# A minibinder for a bacterial anti-sigma factor antagonist

The target is a bacterial anti-sigma factor antagonist.

Target sequence: MKVEYHLEDNVGIVKIIGDLDAYSIRELQKKFNSYLKDTVYFVLDLSELDFLDSTGLGTIINFVKYLAELEGALCIVNPKPKPRMVFEITQAYKIIDFYDDLESAKTAMKTAQES

Starting binder: SLVEEAERLLERLRGLPPGDFAEIERLFNELIRILQRLFDEEEEEDEEEEEEAEEEFERLKRIVREGFEKFLEAQWEFQDDSR

Predicted starting complex, target first:
Amino acid sequence: MKVEYHLEDNVGIVKIIGDLDAYSIRELQKKFNSYLKDTVYFVLDLSELDFLDSTGLGTIINFVKYLAELEGALCIVNPKPKPRMVFEITQAYKIIDFYDDLESAKTAMKTAQES
Amino acid sequence: SLVEEAERLLERLRGLPPGDFAEIERLFNELIRILQRLFDEEEEEDEEEEEEAEEEFERLKRIVREGFEKFLEAQWEFQDDSR
């Protein structure tokens, strides 16, 4: 697993590449904790995520809940068909906001922090 | 079949107490893997086989969704013990 990150207009853009599972979540959690020093508004770019299991799904849900407690937010863009199917079947969209492109997600996060 | 395997996993999930979160998570992971394998097979089939696979896939989706509800209930009860 590889994580790419940059801050844009106080929105943290986190791109996850490869697999998000029991073997890789610890690295993501550690990196996410460091990104929290910059902002509480995040876009999770899943365009290069190949695999998602229950541990990865639970970790994302926990990030969303934790950010909500901090009055921040997290949304998801561009999951590949297989991870997207997991999100759809589990009805994760009831808990997590999804967008069809990165620019829409960035706009939503900028709007959220201006409220 | 993959659906029959998924049904057996769901039956095992239904029998587990919420306190067995590690085992519940493990079984739910197996359901996700079955779902993803069947999804890959469906994309590689022709139209006639794809229609039959889609019916099987829809049944698998319902099985996985029930397994996920069990997983979430266990996760929340496990975390709620500290509150």

Every structure and outcome here comes from computational prediction of the interface, and none from measurement.

## The binder's second and third helices

Consider L to M at position 35, in binder helix 2, with F to K at position 68, in helix 3. The starting design has no reliable placement on the target, so neither old residue has known partners. Relative to the start, predicted affinity is lowered. This variant cannot be placed either, leaving no contacts to explain why.

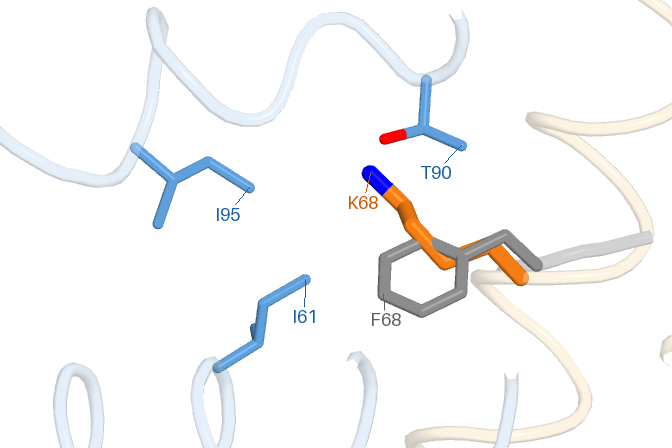
F to K at position 68 near target I61, T90 and I95, with the old binder laid onto the new pose, the old side chain gray, the new one orange and target residues blue. Here and below, any dashes link polar atoms that lie close in one sampled model; the description keeps to bonds found in a majority of the models.

Next comes L to G at position 35 with F to Y at position 68, again from the unplaced start. Its predicted binding is weaker than that of the running best. The pose remains uncertain, though glycine generally destabilizes a helix and may do so here.

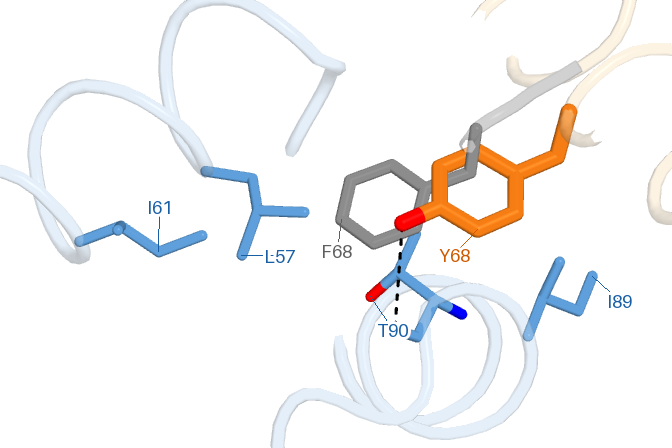
F to Y at position 68, with target L57, I61, I89 and T90.

Now take N to A at position 29, in helix 2, with F to Y at position 57 and F to M at position 71, in helix 3, all without known partners. What these changes produce is weaker predicted binding. No dependable pose emerges to tell us the cause.

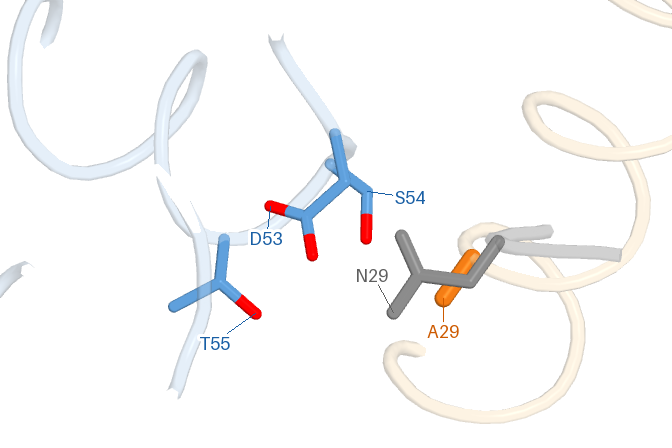
N to A at position 29, with target D53, S54 and T55.

Still on the unplaced start, we change Q to A at position 36 and E to V at position 41, both in helix 2, and F to Y at position 68. The modelled complex seems more tightly bound, and this becomes the running best. We now have a credible pose: binder A36 rests against target K82, Y68 meets target T90, and V41 has no consistent partner. Y68 also appeared in a weaker variant, so it is no guarantee by itself. Perhaps the small alanine lets helix 2 approach more closely.

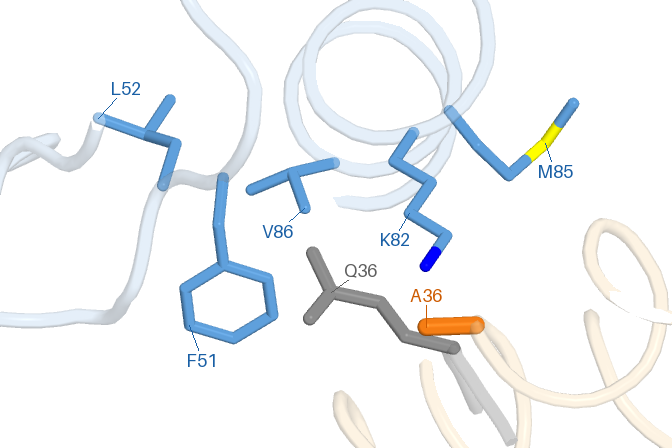
Q to A at position 36, with target F51, L52, K82, M85 and V86.

## Around target S54, K82 and I89

Consider N to S at position 29 with R to Y at position 65, in helix 3. Binder N29 hydrogen-bonds to target S54, including its backbone, and R65 to the backbone of target I89. Predicted affinity is sharply lowered. The pose becomes unreliable. A bulky ring may fit poorly beside I89, but this pair cannot separate the changes.

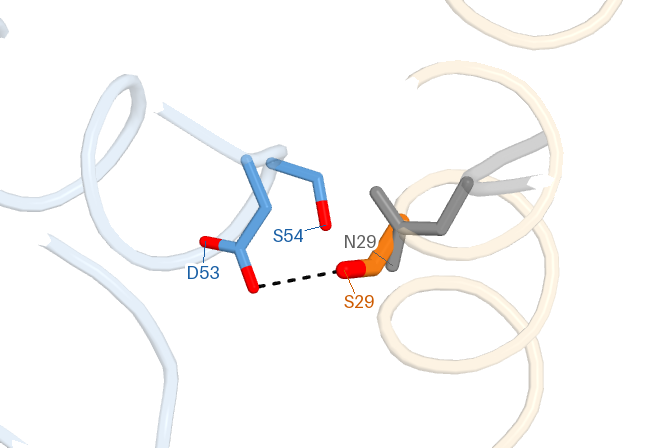
N to S at position 29, with target D53 and S54.

The next variant has A to I at position 36 and F to H at position 39. Binder A36 touches target K82, while F39, a helical turn along, lies against P81, K82 and M85. Predicted binding is far weaker than that of the running best. The binder loses its defined placement. Branched isoleucine may crowd a close approach, and polar histidine may suit the proline and methionine poorly.

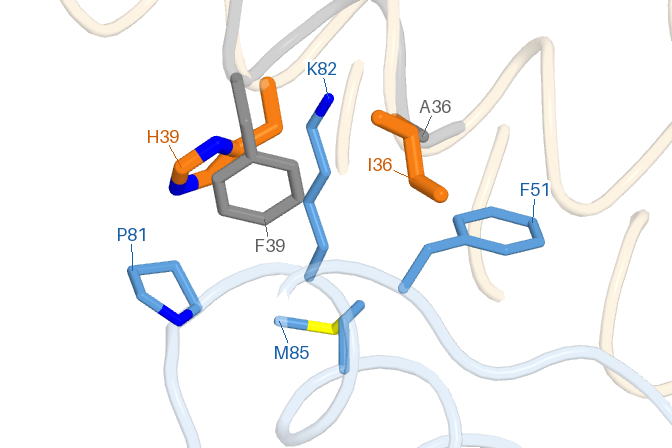
F to H at position 39 and A to I at position 36, laid onto the earlier pose, with target F51, P81, K82 and M85.

Now we change F to Y at position 39 and F to W at position 71. Binder F39 covers that same patch, and F71 touches target S54. The result is tighter predicted binding, and both changes carry forward. Y39 and W71 keep the same partners, while binder E25 loses a hydrogen bond to target T55. Slightly larger aromatics may cover the surface better, though the contacts alone do not explain the gain.

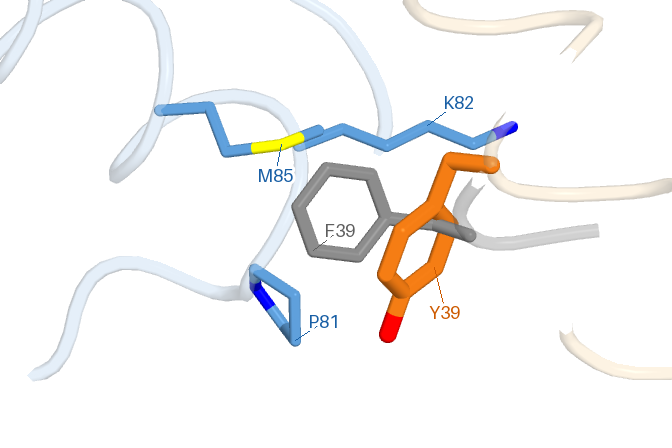
F to Y at position 39, with target P81, K82 and M85.

Take A to N at position 36 with V to W at position 64, in helix 3. Binder A36 now sits against target F51 and K82, and V64 against I89. The modelled complex seems much more loosely bound. No trustworthy pose remains. Both changes enlarge a small contact residue, so crowding is a plausible cause.

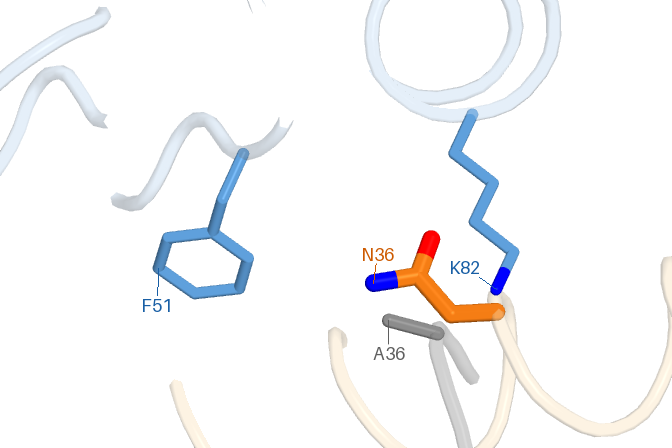
A to N at position 36, with target F51 and K82.

Consider Y to F at position 39 with K to R at position 61, in helix 3. Binder Y39 lies on target P81, K82 and M85, whereas K61 only grazes M85 and I89. Predicted affinity is greatly lowered. Yet both new residues keep those partners, and binder R65 even gains contact with target Q91. The contacts do not account for this drop.

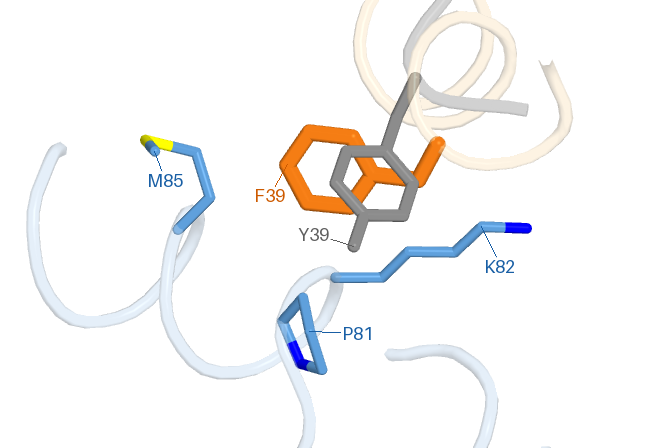
Y to F at position 39, with target P81, K82 and M85.

## Along the target helix from S54 to N62

Here we pair N to S at position 29 with Q to F at position 75, in helix 3. Binder N29 touches target D53 and hydrogen-bonds to S54, while Q75 has no lasting contact. Predicted binding is stronger than that of the running best, and both changes stay.

S29 preserves the asparagine's interactions, and F75 reaches target G58, I61 and N62. Binder E25 gains a backbone hydrogen bond to S54 and contact with T55, and binder I32 meets S54. Glycine leaves room for a ring to lie against the target helix, which may explain the gain. Since serine is tolerated here, its earlier pairing may have suffered from Y65.

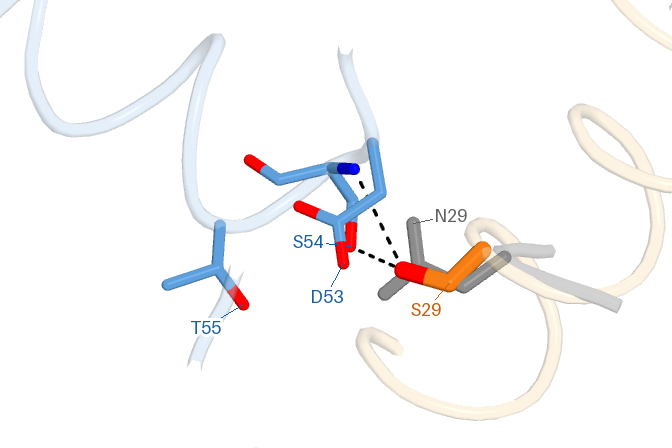
N to S at position 29, with target D53, S54 and T55.

Next are D to Q at position 40, in helix 2, and Y to A at position 68. Binder D40 forms a salt bridge with target K82, and Y68 contacts L57 and T90. What these changes produce is weaker predicted binding.

Q40 offers K82 only a hydrogen bond, and A68 keeps T90 but loses L57. Elsewhere, binder L35 leaves target I89 and R65 leaves Q91. New contacts, including binder F28 with T90 and Q79 with N62, apparently cannot compensate for the lost charge pair and ring.

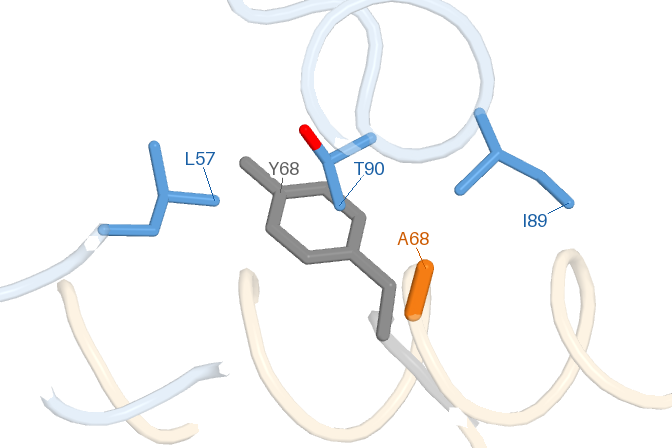
Y to A at position 68, with target L57, I89 and T90.

Now take F to P at position 28, in helix 2, with Y to F at position 68. Binder F28 leans on target S54, and Y68 on L57 and T90. The modelled complex seems far more loosely bound. Its pose is no longer dependable. Proline interrupts a helix's backbone hydrogen bonding and is the likelier culprit, although the missing hydroxyl may matter too.

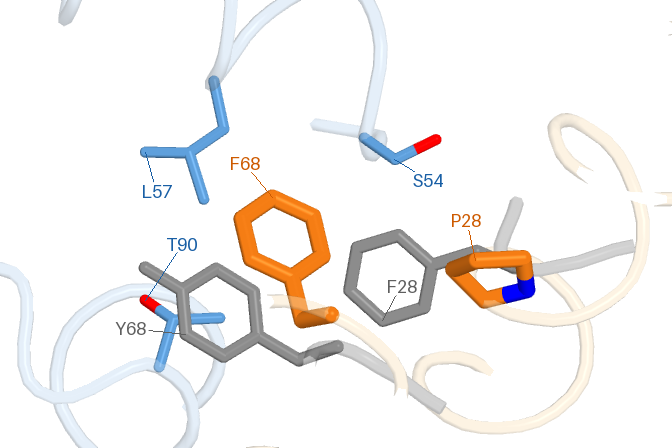
Y to F at position 68 and F to P at position 28, with target S54, L57 and T90.

Consider E to L at position 25 with R to A at position 33, both in helix 2. Binder E25 has a backbone hydrogen bond with target S54 and touches T55. R33 lies against target F51 and forms a salt bridge with D53. Predicted affinity is steeply lowered. The binder cannot be placed reliably, plausibly because alanine offers no charge to the aspartate and leucine cannot hydrogen-bond to nearby hydroxyls.

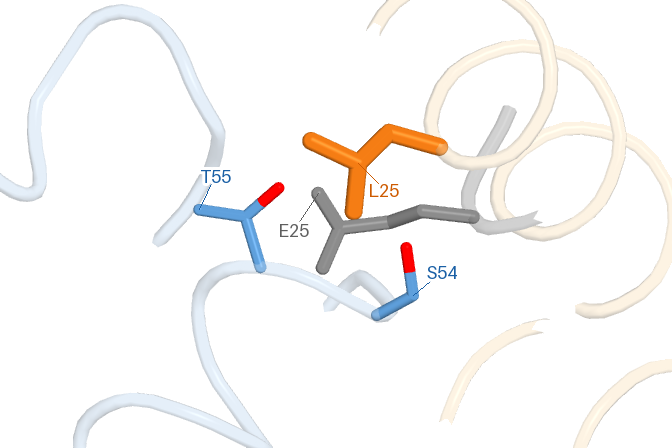
E to L at position 25, with target S54 and T55.

## The hydrophobic contacts at target M85, I89 and I61

This variant carries L to R at position 35 and Y to W at position 39. Binder L35 contacts target M85 and I89, and Y39 covers P81, K82 and M85. Its predicted binding is much weaker than that of the running best. No clear pose survives. Arginine brings charge to a nonpolar patch, and tryptophan may exceed the available space.

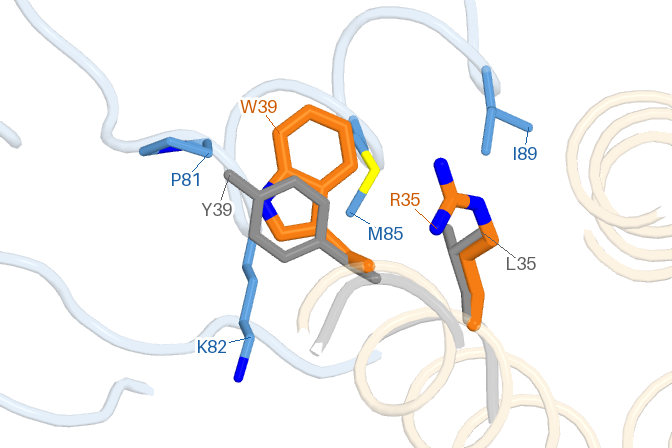
Y to W at position 39 and L to R at position 35, laid onto the earlier pose, with target P81, K82, M85 and I89.

In helix 3, we change F to K at position 57, V to L at position 64 and F to M at position 75. Binder F57 touches target M85, V64 touches I89, and F75 covers G58, I61 and N62. These produce far weaker predicted binding. The placement becomes uncertain. Losing flat rings and adding charge beside M85 could each contribute, as could the longer leucine.

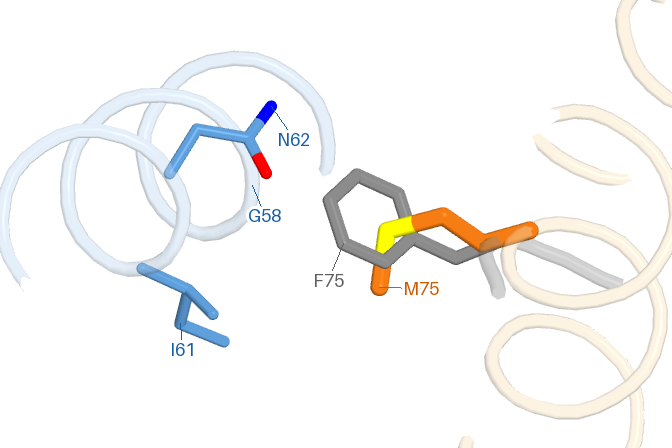
F to M at position 75, with target G58, I61 and N62.

Take V to Y at position 64 with Y to L at position 68. Binder V64 sits against target I89, and Y68 against L57 and T90. The modelled complex seems much more loosely bound. Again the pose is unresolved. Every enlargement of V64 so far accompanies a large drop, suggesting limited room, though none is tested alone.

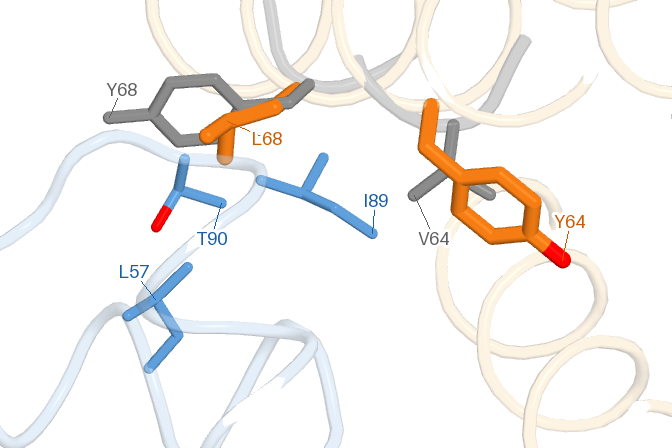
Y to L at position 68 and V to Y at position 64, laid onto the earlier pose, with target L57, I89 and T90.

Consider L to I at position 35 with F to Y at position 75. Binder L35 meets target M85 and I89, and F75 meets G58, I61 and N62. Predicted affinity is sharply lowered. Even these conservative changes leave no reliable pose. Isoleucine branches nearer the backbone and tyrosine adds a hydroxyl, and either might spoil a close fit.

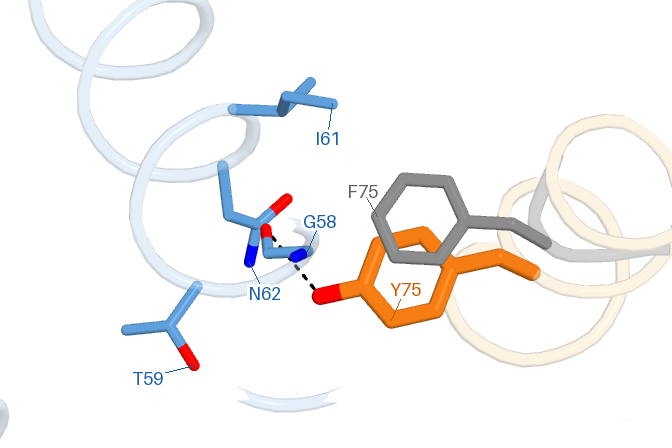
F to Y at position 75, with target G58, T59, I61 and N62.

## The edges of the interface

Now comes E to N at position 25 with W to E at position 76, in helix 3. Binder E25 has its backbone hydrogen bond with target S54 and touches T55, while W76 contacts I61. Predicted binding is stronger than that of the running best, and both changes carry forward.

N25 keeps the backbone bond and adds hydrogen bonds to S54 and T55. Binder S29 shifts its hydrogen bonding from S54 to D53, and E76 has no persistent partner. A short, neutral amide may suit these hydroxyls better than glutamate does, especially near acidic D53, although the change at 76 could also contribute.

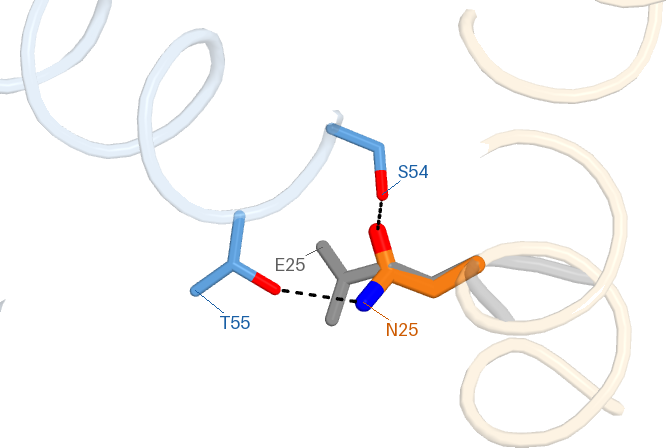
E to N at position 25, with target S54 and T55.

We next change G to A at position 15, in helix 1, P to V at position 18, in the following loop, and R to A at position 65. Of these binder residues, only R65 consistently touches the target, at I89. Predicted binding is essentially unaltered, so the running best stands. A15 and V18 make no regular contact, A65 just brushes I89, and binder L35 loses its contact there. The arginine thus appears dispensable, hinting that tyrosine's bulk was the earlier difficulty.

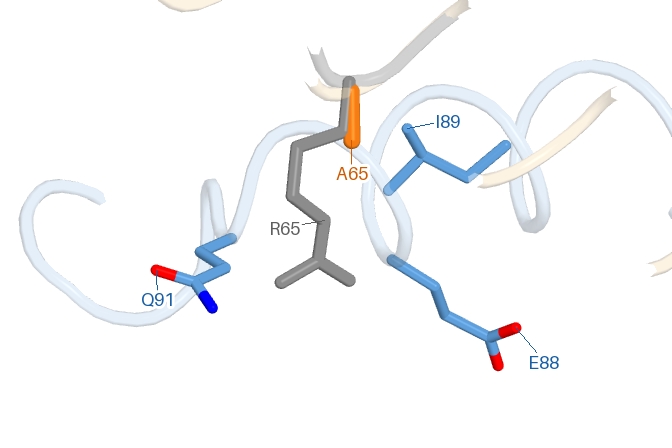
R to A at position 65, with target E88, I89 and Q91.

## What this target wants from a binder

The best design carries N25, S29, A36, Y39, V41, Y68, W71, F75 and E76. It has a confidently modelled interface and is predicted to bind far better than the start.

Final binder: SLVEEAERLLERLRGLPPGDFAEINRLFSELIRILARLYDVEEEEDEEEEEEAEEEFERLKRIVREGYEKWLEAFEEFQDDSR

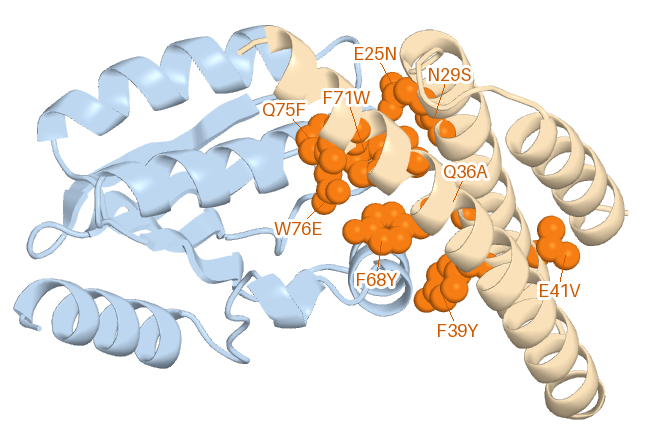
The whole final complex, with the target pale blue, the binder pale orange and side chains that differ from the start as orange spheres.

Because changes always come in groups, the preferences at individual positions are inferences.

Along binder helix 2, the predictions favor short hydrogen-bonding side chains: N25 for target S54 and T55, and S29 for D53. They favor complementary charges, with R33 opposite target D53 and D40 opposite K82. Among these, binder F28 rests on S54, and hydrophobic I32 contacts F51, D53, S54 and V86. Position 35 favors leucine against target M85 and I89, position 36 a small alanine against F51 and K82, and position 39 tyrosine over P81, K82 and M85.

Along binder helix 3, the predictions favor aromatics around a compact V64. F57 covers target M85, while V64 meets I89, flanked by K61 and the more dispensable R65. Y68 contacts target L57 and T90, W71 spans S54, L57, G58 and I61, and F75 lies over G58 and I61.

The predictions argue against extra bulk at binder positions 36, 64 and 65, charge at 35 or 57, proline or glycine within helix 2, and removal of the salt bridges or aromatic rings. Even near-identical replacements at 35, 39 and 75 appear in variants with much weaker predicted binding, so shape seems to matter here as well as chemistry.